Engineer: The target is a bacterial DUF4258 domain-containing protein, possibly one domain of it: MQNRHNNLPIMFSSHAKDSMRKRGADEGDIIKTIQQSQWQEAKEGRFEAKLDFPYNKDWNKKHYSTKQVNPVFVIEQGRVVVITVYVFYFN

The starting binder is a nanobody, numbered sequentially rather than by an antibody scheme: QVQLVESGGGLAKPGGSLRLSCVATGTGGFIISQGWYRQAPGKDRELVAEIFIFGYITYADSVKGRFTISRDDAKNAVYLQMSDLKSEDTAVYYCNIKQLRGSSRRGPKIEYWGQGTRVTVSS

Computed backbone of the complex, before any changes:
């Protein structure tokens, strides 16, 4: 299977979509994080990446300057499959 | 059965340039990243530069602005253009590839290392 970096699809599991809604990450945040940061090993053959975004907004009635998006994903059949996402808000 | 062959090392003067090449042979798994590490005598191996599957690049702070990593996916090759060389860049430089052995969610990750190419920077 040929490894072409700019054609690799990124798919979202149903659990990942639920986590995105709950935690305030959209697909663009996750795609940017996966494509523009180094990948680290996680448990069970998974990978994770993280990227800080300027936020400067309220989340749950509190103000935060920064949102860090932390997807957990696998490579499956030449595709990136996002399993879940963690999001951290801080100043 | 991945084999990595580095070339391009040698002697340079301070302020000079060298270009390292690393060509991989063998049938591929799924490449996650390709990179260069270096090890000076008596020191630990350290990351120099790494290029990830989507093209994100990271450099050690000590080489930022002086070294450039690039790759040629068709040849399974990765390059390190070293400019403005300094005596502290003297080391053996190793090529590294990280890949998955299969395309499944649970495929093992495997690292491969080259034999190294020596770079010496001295006046």
């Amino acid at each position: 299977m040929q490894n072409r970096h700019n054609n690799l699809p990124i798919m979202f599991s149903s659990h990942a979509k639920d986590s995105m809604r709950k935690r305030g990450a959209d697909e663009g945040d996750i795609i940017k994080t996966i494509q523009q940061s180094q990948w680290q090993e996680a448990k069970e053959g998974r990978f994770e990446a993280k990227l800080d975004f300027p936020y400067n907004k309220d989340w749950n009635k509190k103000h935060y300057s920064t949102k860090q998006v932390n997807p957990v994903f696998v490579i499956e059949q030449g595709r990136v499959v996002v399993i879940t996402v963690y999001v951290f808000y801080f100043n | 059965q991945v084999q990595l062959v580095e070339s391009g090392g040698g002697l340079a003067k301070p302020g000079g340039s060298l270009r390292l090449s690393c060509v991989a042979t063998g049938t591929g798994g799924f490449i996650i990243s390709q990179g260069w590490y270096r090890q000076a005598p008596g020191k630990d191996r350290e990351l120099v530069a790494e290029i990830f599957i989507f093209g994100y690049i990271t450099y050690a702070d000590s080489v930022k602005g002086r070294f450039t990593i690039s790759r040629d996916d068709a040849k399974n090759a990765v390059y390190l253009q070293m400019s403005d060389l300094k005596s502290e860049d003297t080391a053996v430089y190793y090529c590294n590839i990280k890949q998955l052995r299969g395309s499944s969610r649970r495929g093992p990750k495997i690292e491969y290392w080259g034999q190294g190419t020596r770079v010496t920077v001295s006046s």

What is the site like?

Analyst: It spans the target's helical Ile34 to Gln36, strand residues including Glu41, Phe47, Ile75 and Glu76, and loop residues including Leu8, Gln38, Trp39 and Glu44, mixing hydrophobic, amide and acidic groups. The starting nanobody has no reliable placement on the target. Every structure and binding outcome here is computed, not measured.

Engineer: The first candidate changes the binder's Tyr56 to Thr in CDR2 and Arg105 to Gly in CDR3. How does it fare?

Analyst: It is predicted to bind worse than the start. An aromatic ring and a positive charge go, but neither design docks convincingly, so contacts cannot explain why.

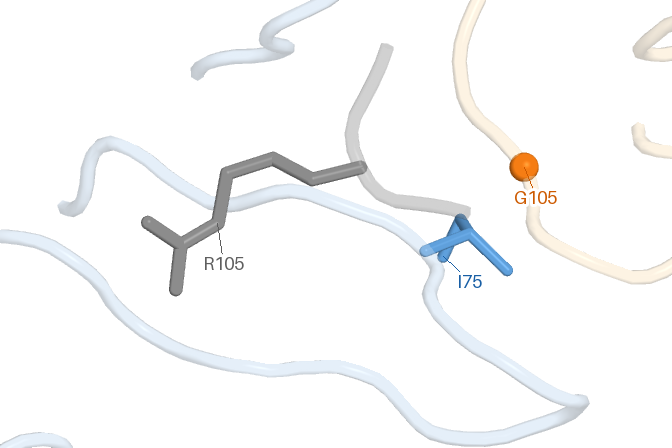
Arg105 to Gly near target Ile75, with the old binder overlaid on the new pose; old side chains are gray, new ones orange and target residues blue. Here and below, any dashes link polar atoms that lie close in one sampled model; the discussion ignores those that don't recur across predictions.

Engineer: What about Leu100 to Phe with Ser104 to Asn, both in CDR3?

Analyst: The calculation disfavors them. Both side chains grow, and the binder's placement remains uncertain.

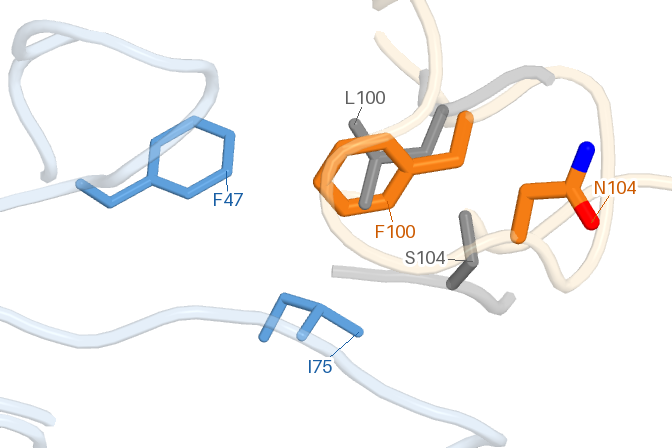
Leu100 to Phe and Ser104 to Asn, with target Phe47 and Ile75.

Engineer: And Phe52 to Gln with Tyr56 to Asn, in CDR2?

Analyst: That candidate is inferior by the score. Trading rings for amides reduces hydrophobic surface, though there is no trustworthy interface to interpret.

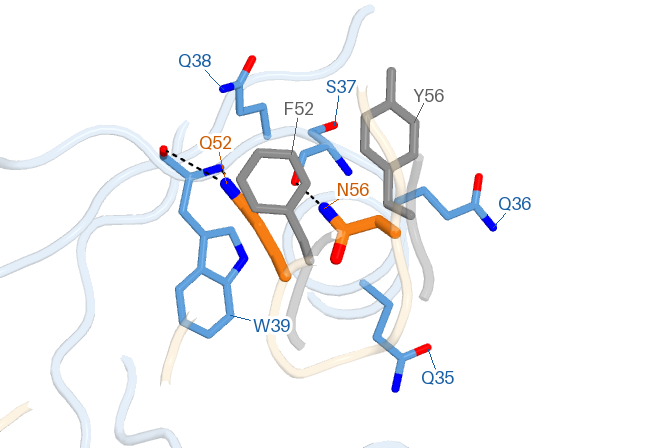
Phe52 to Gln and Tyr56 to Asn, with target Gln35 through Trp39.

Engineer: Phe54 to Tyr in CDR2, with Ser103 to Asp in CDR3?

Analyst: It is a poorer predicted binder. The added hydroxyl and negative charge leave the pose unresolved.

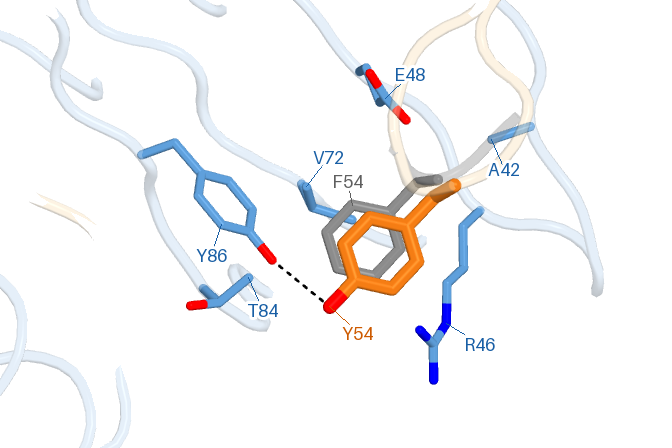
Phe54 to Tyr, with the old binder overlaid on the new pose, near target Arg46, Glu48 and Tyr86.

Engineer: How about Ile32 to Ser in CDR1, with Ser103 to Tyr?

Analyst: This pair is disfavored by the calculation. One loop loses hydrophobic bulk and another gains a ring, without a dependable pose emerging.

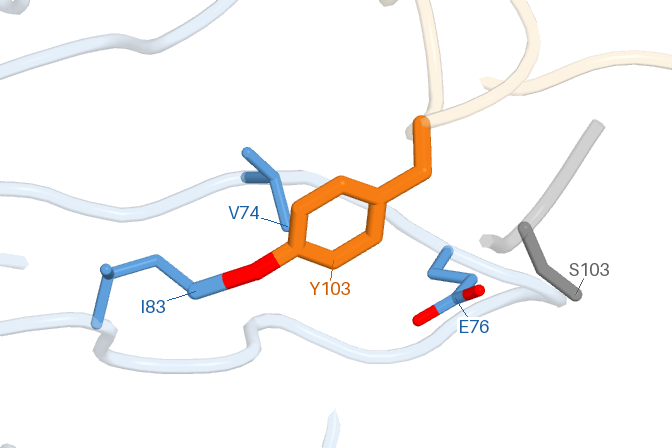
Ser103 to Tyr, with the old binder overlaid on the new pose, near target Val74, Glu76 and Ile83.

Engineer: Ile32 to Met with Leu100 to Thr?

Analyst: Predicted binding is worse. Methionine is more flexible and threonine smaller and more polar, but I cannot assign either a partner.

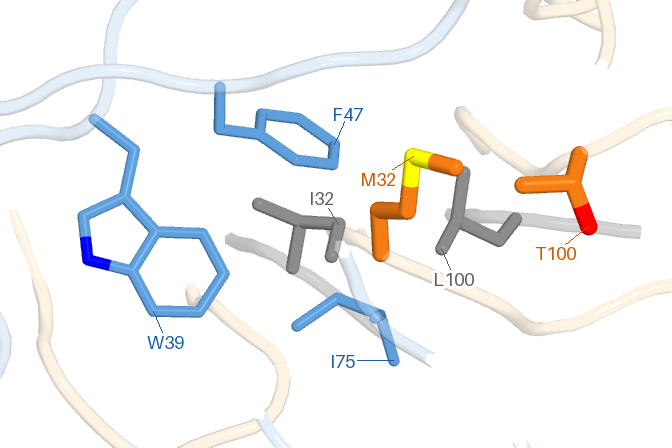
Ile32 to Met and Leu100 to Thr, with target Trp39, Phe47 and Ile75.

Engineer: Tyr56 to Leu with Ser103 to His?

Analyst: By the score, it is inferior. The docking is too uncertain to give a reason, and the start remains the current lead.

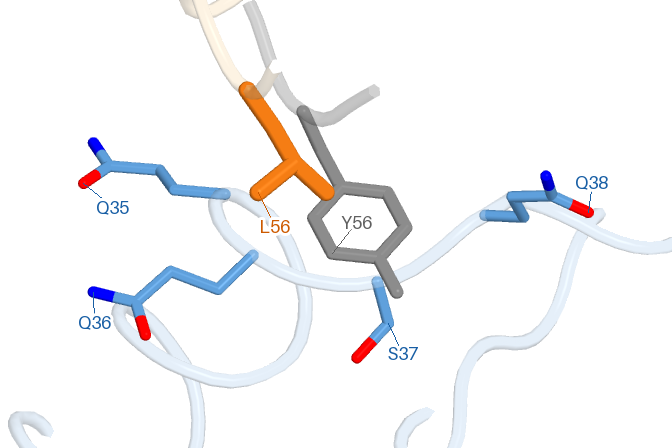
Tyr56 to Leu, with target Gln35 through Gln38.

Engineer: What do Pro108 to Arg and Lys109 to Ile do in CDR3?

Analyst: They give a better predicted binder, which becomes the current lead. A defined pose appears, with binder Ile109 resting against target Glu41 and Phe47, while Arg108 has no consistent partner. A branched hydrocarbon plausibly suits that aromatic ring better than lysine does, though removing proline also frees the backbone, so the credit cannot be divided.

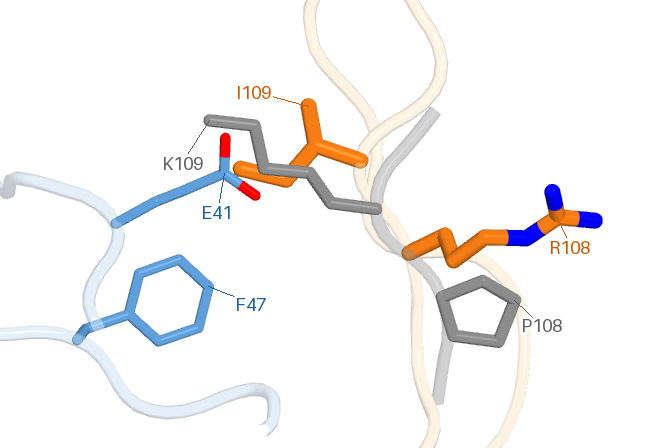
Pro108 to Arg and Lys109 to Ile, with target Glu41 and Phe47.

Engineer: From there, Phe52 to Met with Arg106 to Leu?

Analyst: The calculation favors this candidate, and both replacements carry forward. Binder Phe52 lies against target Gln38, whereas Met52 also reaches Trp39, perhaps because it can bend. Binder Glu50 gains a hydrogen bond to target Gln38. Position 106 in CDR3 makes no lasting contact before or after, though an indirect contribution is possible.

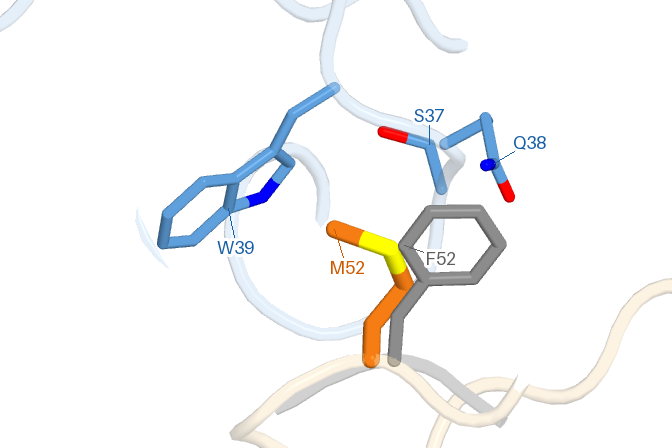
Phe52 to Met, with target Ser37, Gln38 and Trp39.

Engineer: Next, Ile32 to Leu with Tyr56 to Thr?

Analyst: It is predicted to bind far worse. In the current lead, Ile32 touches target Trp39 and Tyr56 covers target Gln36 through Gln38. The candidate has no dependable pose. Altered branching at 32 or the missing ring at 56 could be responsible.

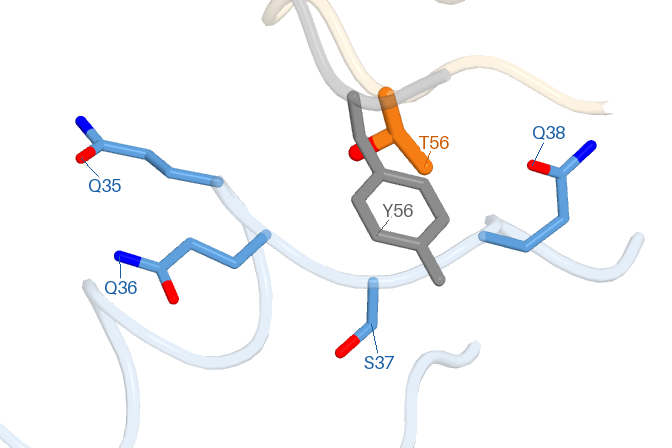
Tyr56 to Thr, with target Gln35 through Gln38.

Engineer: Phe54 to Met with Ser103 to Leu?

Analyst: That is inferior by the score. Binder Phe54 nestles among target Leu8, Ile10, Ile34, Gln35, Trp39 and Val80. Met54 keeps much of this but trades Ile34 and Val80 for the polar Asn6 and Asn7, suggesting a poorer hydrophobic fit. Leu103 loses serine's faint touch on target Ile75 and Glu76, and binder Ser104 loses its hydrogen bonds to the backbone of target Gly45 and Ile75. Either loop may account for the decline.

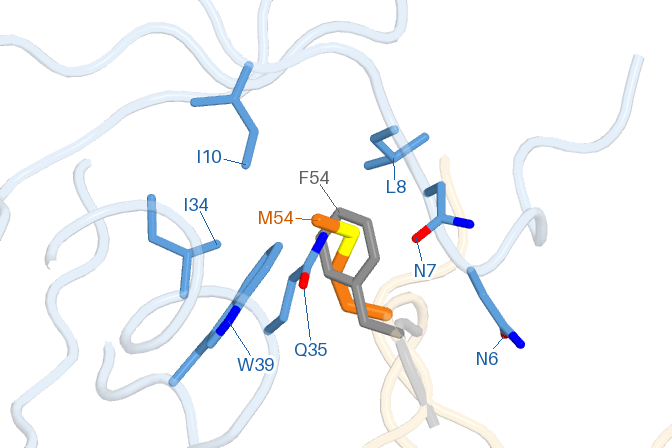
Phe54 to Met, with target Asn6, Asn7, Leu8, Ile10, Ile34, Gln35 and Trp39.

Engineer: Ile53 to Ser in CDR2, with Arg105 to Asp?

Analyst: The calculation strongly disfavors them. Binder Ile53 contacts target His5 and Trp39, while Arg105 lies along target Val74 and forms a salt bridge with Glu76. Afterwards the pose is unreliable. Serine offers little hydrophobic surface, and aspartate would probably be repelled by that glutamate.

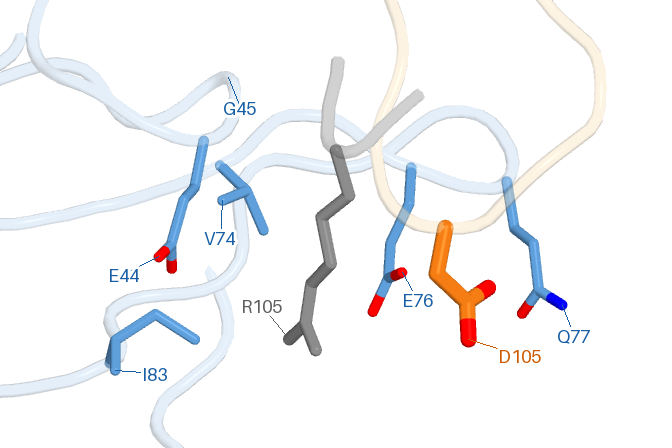
Arg105 to Asp, overlaid on the earlier design's pose, near target Glu44, Val74 and Glu76.

Engineer: What about Ile53 to Phe and Ile109 to Tyr?

Analyst: This is a much poorer predicted binder, with uncertain docking. The isoleucines sit against target His5 and Trp39, and Glu41 and Phe47, respectively. Larger, rigid rings may not fit one or both spaces.

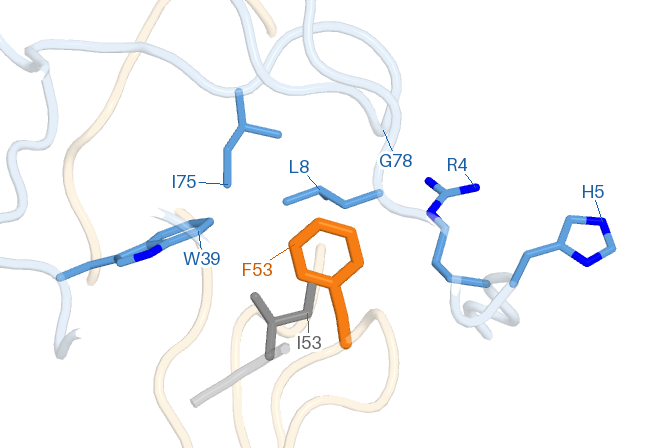
Ile53 to Phe, with target His5, Leu8 and Trp39.

Engineer: Ile53 to Thr with Ser104 to Tyr?

Analyst: Predicted binding is much worse, and the pose is lost. Threonine keeps isoleucine's branching but brings a hydroxyl to its hydrophobic contact. Binder Ser104 hydrogen-bonds to the backbone of target Gly45 and Ile75, a close approach that tyrosine may obstruct. Position 53 never changes alone, so its role remains an inference.

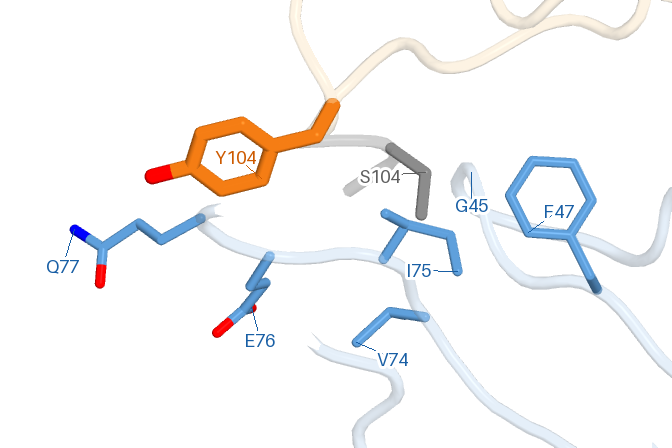
Ser104 to Tyr, with target Gly45, Phe47 and Ile75.

Engineer: Phe54 to Gln with Ser103 to Gly?

Analyst: It is far inferior by the score and cannot be placed reliably. Binder Ser103 only grazes the target, so I suspect the polar amide replacing the ring among target Leu8, Ile34 and Trp39. Glycine could also loosen CDR3.

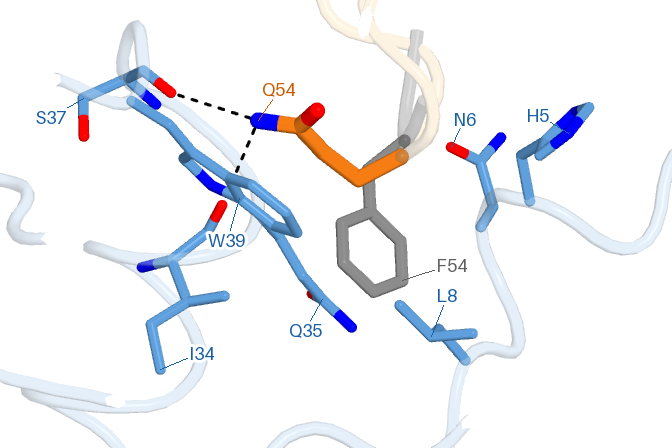
Phe54 to Gln, with target Leu8, Ile34, Gln35 and Trp39.

Engineer: Met52 to Asn, with Gly107 to Arg in CDR3?

Analyst: This candidate is predicted to bind far better and becomes the current lead. Binder Asn52 exchanges methionine's contacts with target Gln38 and Trp39 for a hydrogen bond to the Gln35 backbone. Where glycine has no steady partner, Arg107 lies against target Phe47 and hydrogen-bonds to the Ile75 backbone. Arginine's length and polar tip suit that double role.

The pose also shifts. Binder Leu100 gains target Phe47, and Arg105 meets target Glu44 and bonds backbone to backbone with Gly45. Binder Ile53 leaves target Trp39, and Tyr56 leaves Ser37 and Gln38. The gain belongs to the pair and this rearrangement together.

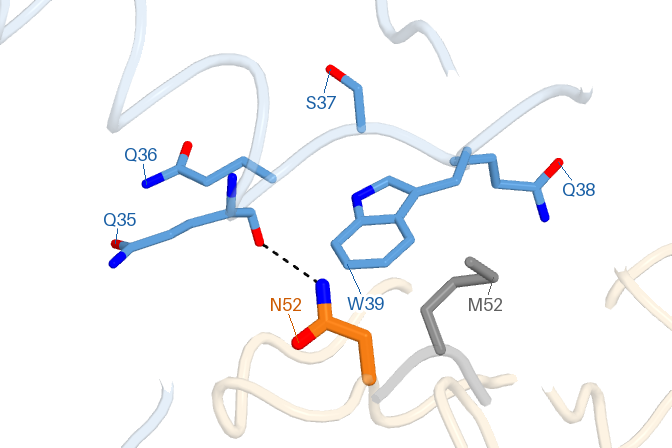
Met52 to Asn, with target Gln35 through Trp39.

Engineer: Now Phe30 to Tyr in CDR1, with Arg108 to Pro?

Analyst: They are heavily disfavored by the calculation. Binder Tyr30 keeps the contact with target Leu8 and adds Gly78. Pro108 touches target Glu41 and Phe47 but cannot make the salt bridge that Arg108 now forms with Glu41. The pose moves, separating binder Arg105 from target Glu44, and Arg107 from Phe47 and the Ile75 backbone. Proline may distort CDR3, though Tyr30 could contribute.

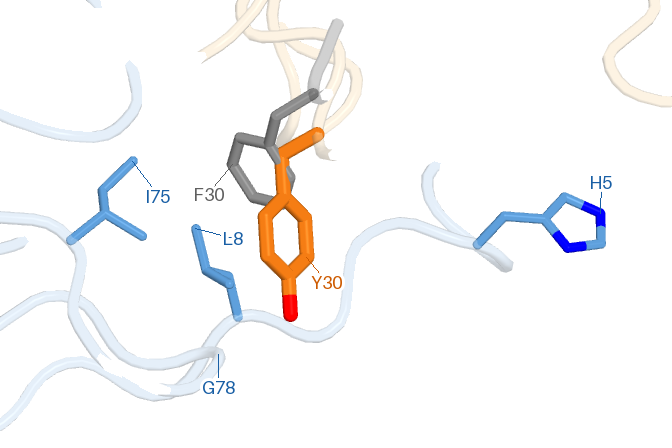
Phe30 to Tyr, with target His5, Leu8, Ile75 and Gly78.

Engineer: Tyr56 to Thr with Leu100 to Ile?

Analyst: Predicted binding is about the same, so the current lead stays. Binder Thr56 keeps target Gln36 and adds a hydrogen bond to the Gln35 backbone. Ile100 retains target Phe47 and Ile75 and adds Trp39, while binder Phe30 gains Ile75. Binder Arg108 loses its salt bridge, perhaps offsetting those gains. Neither that bridge nor the ring at 56 appears indispensable here.

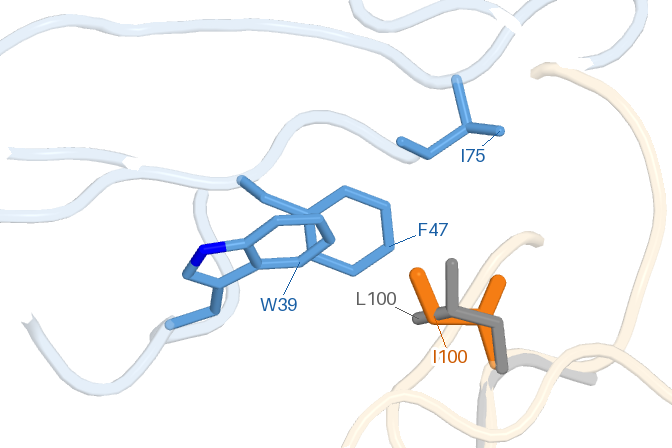
Leu100 to Ile, with target Trp39, Phe47 and Ile75.

Engineer: Tyr56 to Glu with Ser104 to Asp?

Analyst: It is a far poorer predicted binder, without a credible pose. In the current lead, Tyr56 rests on target Gln36 and Ser104 only brushes target Glu44 and Gly45. Added negative charge, particularly near Glu44, is a plausible cause.

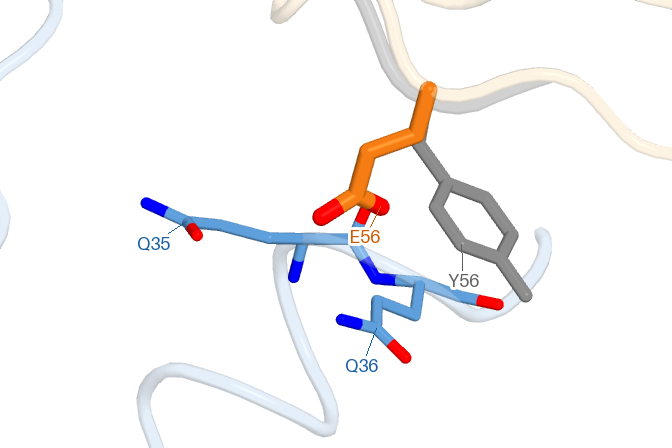
Tyr56 to Glu, overlaid on the earlier design's pose, with target Gln35 and Gln36.

Engineer: Which design is best overall?

Analyst: The one carrying Phe52 to Asn, Arg106 to Leu, Gly107 to Arg, Pro108 to Arg and Lys109 to Ile: QVQLVESGGGLAKPGGSLRLSCVATGTGGFIISQGWYRQAPGKDRELVAEINIFGYITYADSVKGRFTISRDDAKNAVYLQMSDLKSEDTAVYYCNIKQLRGSSRLRRIIEYWGQGTRVTVSS

It is predicted to bind far better than the start, with moderate confidence in its interface.

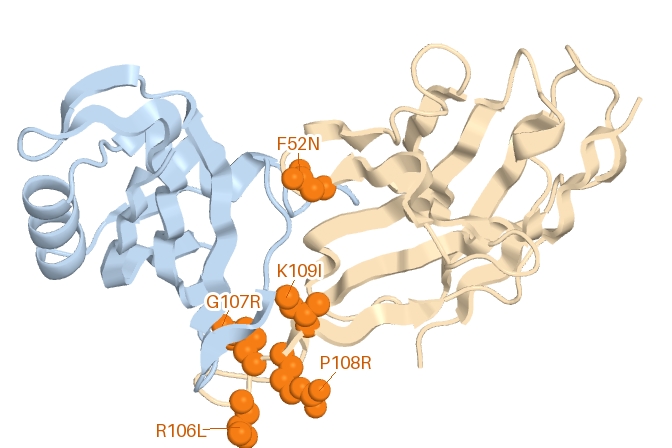
The final complex, with the target pale blue, the binder pale orange and side chains differing from the start as orange spheres.

Engineer: What does this target want from a binder?

Analyst: The predictions favor hydrophobic coverage edged with polar contacts. Binder Phe54 meets target Leu8, Ile34, Gln35 and Trp39, with Phe30 and Ile53 also on Leu8 and Ile32 on Trp39. Leucine or isoleucine at 100 covers target Phe47 and Ile75, and Ile109 meets Trp39, Glu41 and Phe47. Binder Glu50 and Asn52 hydrogen-bond to target Gln38 and the Gln35 backbone, while tyrosine or threonine at 56 lies against Gln36 in the final pose. Arginines at 105 and 108 pair with target Glu44 and Glu41, and Arg107 joins Phe47 to the Ile75 backbone.

The predictions argue against acidic side chains at 56, 104 and 105, polar ones at 53 and 54, aromatic rings at 53, 104 and 109, and proline at 108. All these replacements come in pairs, so each individual preference remains an inference.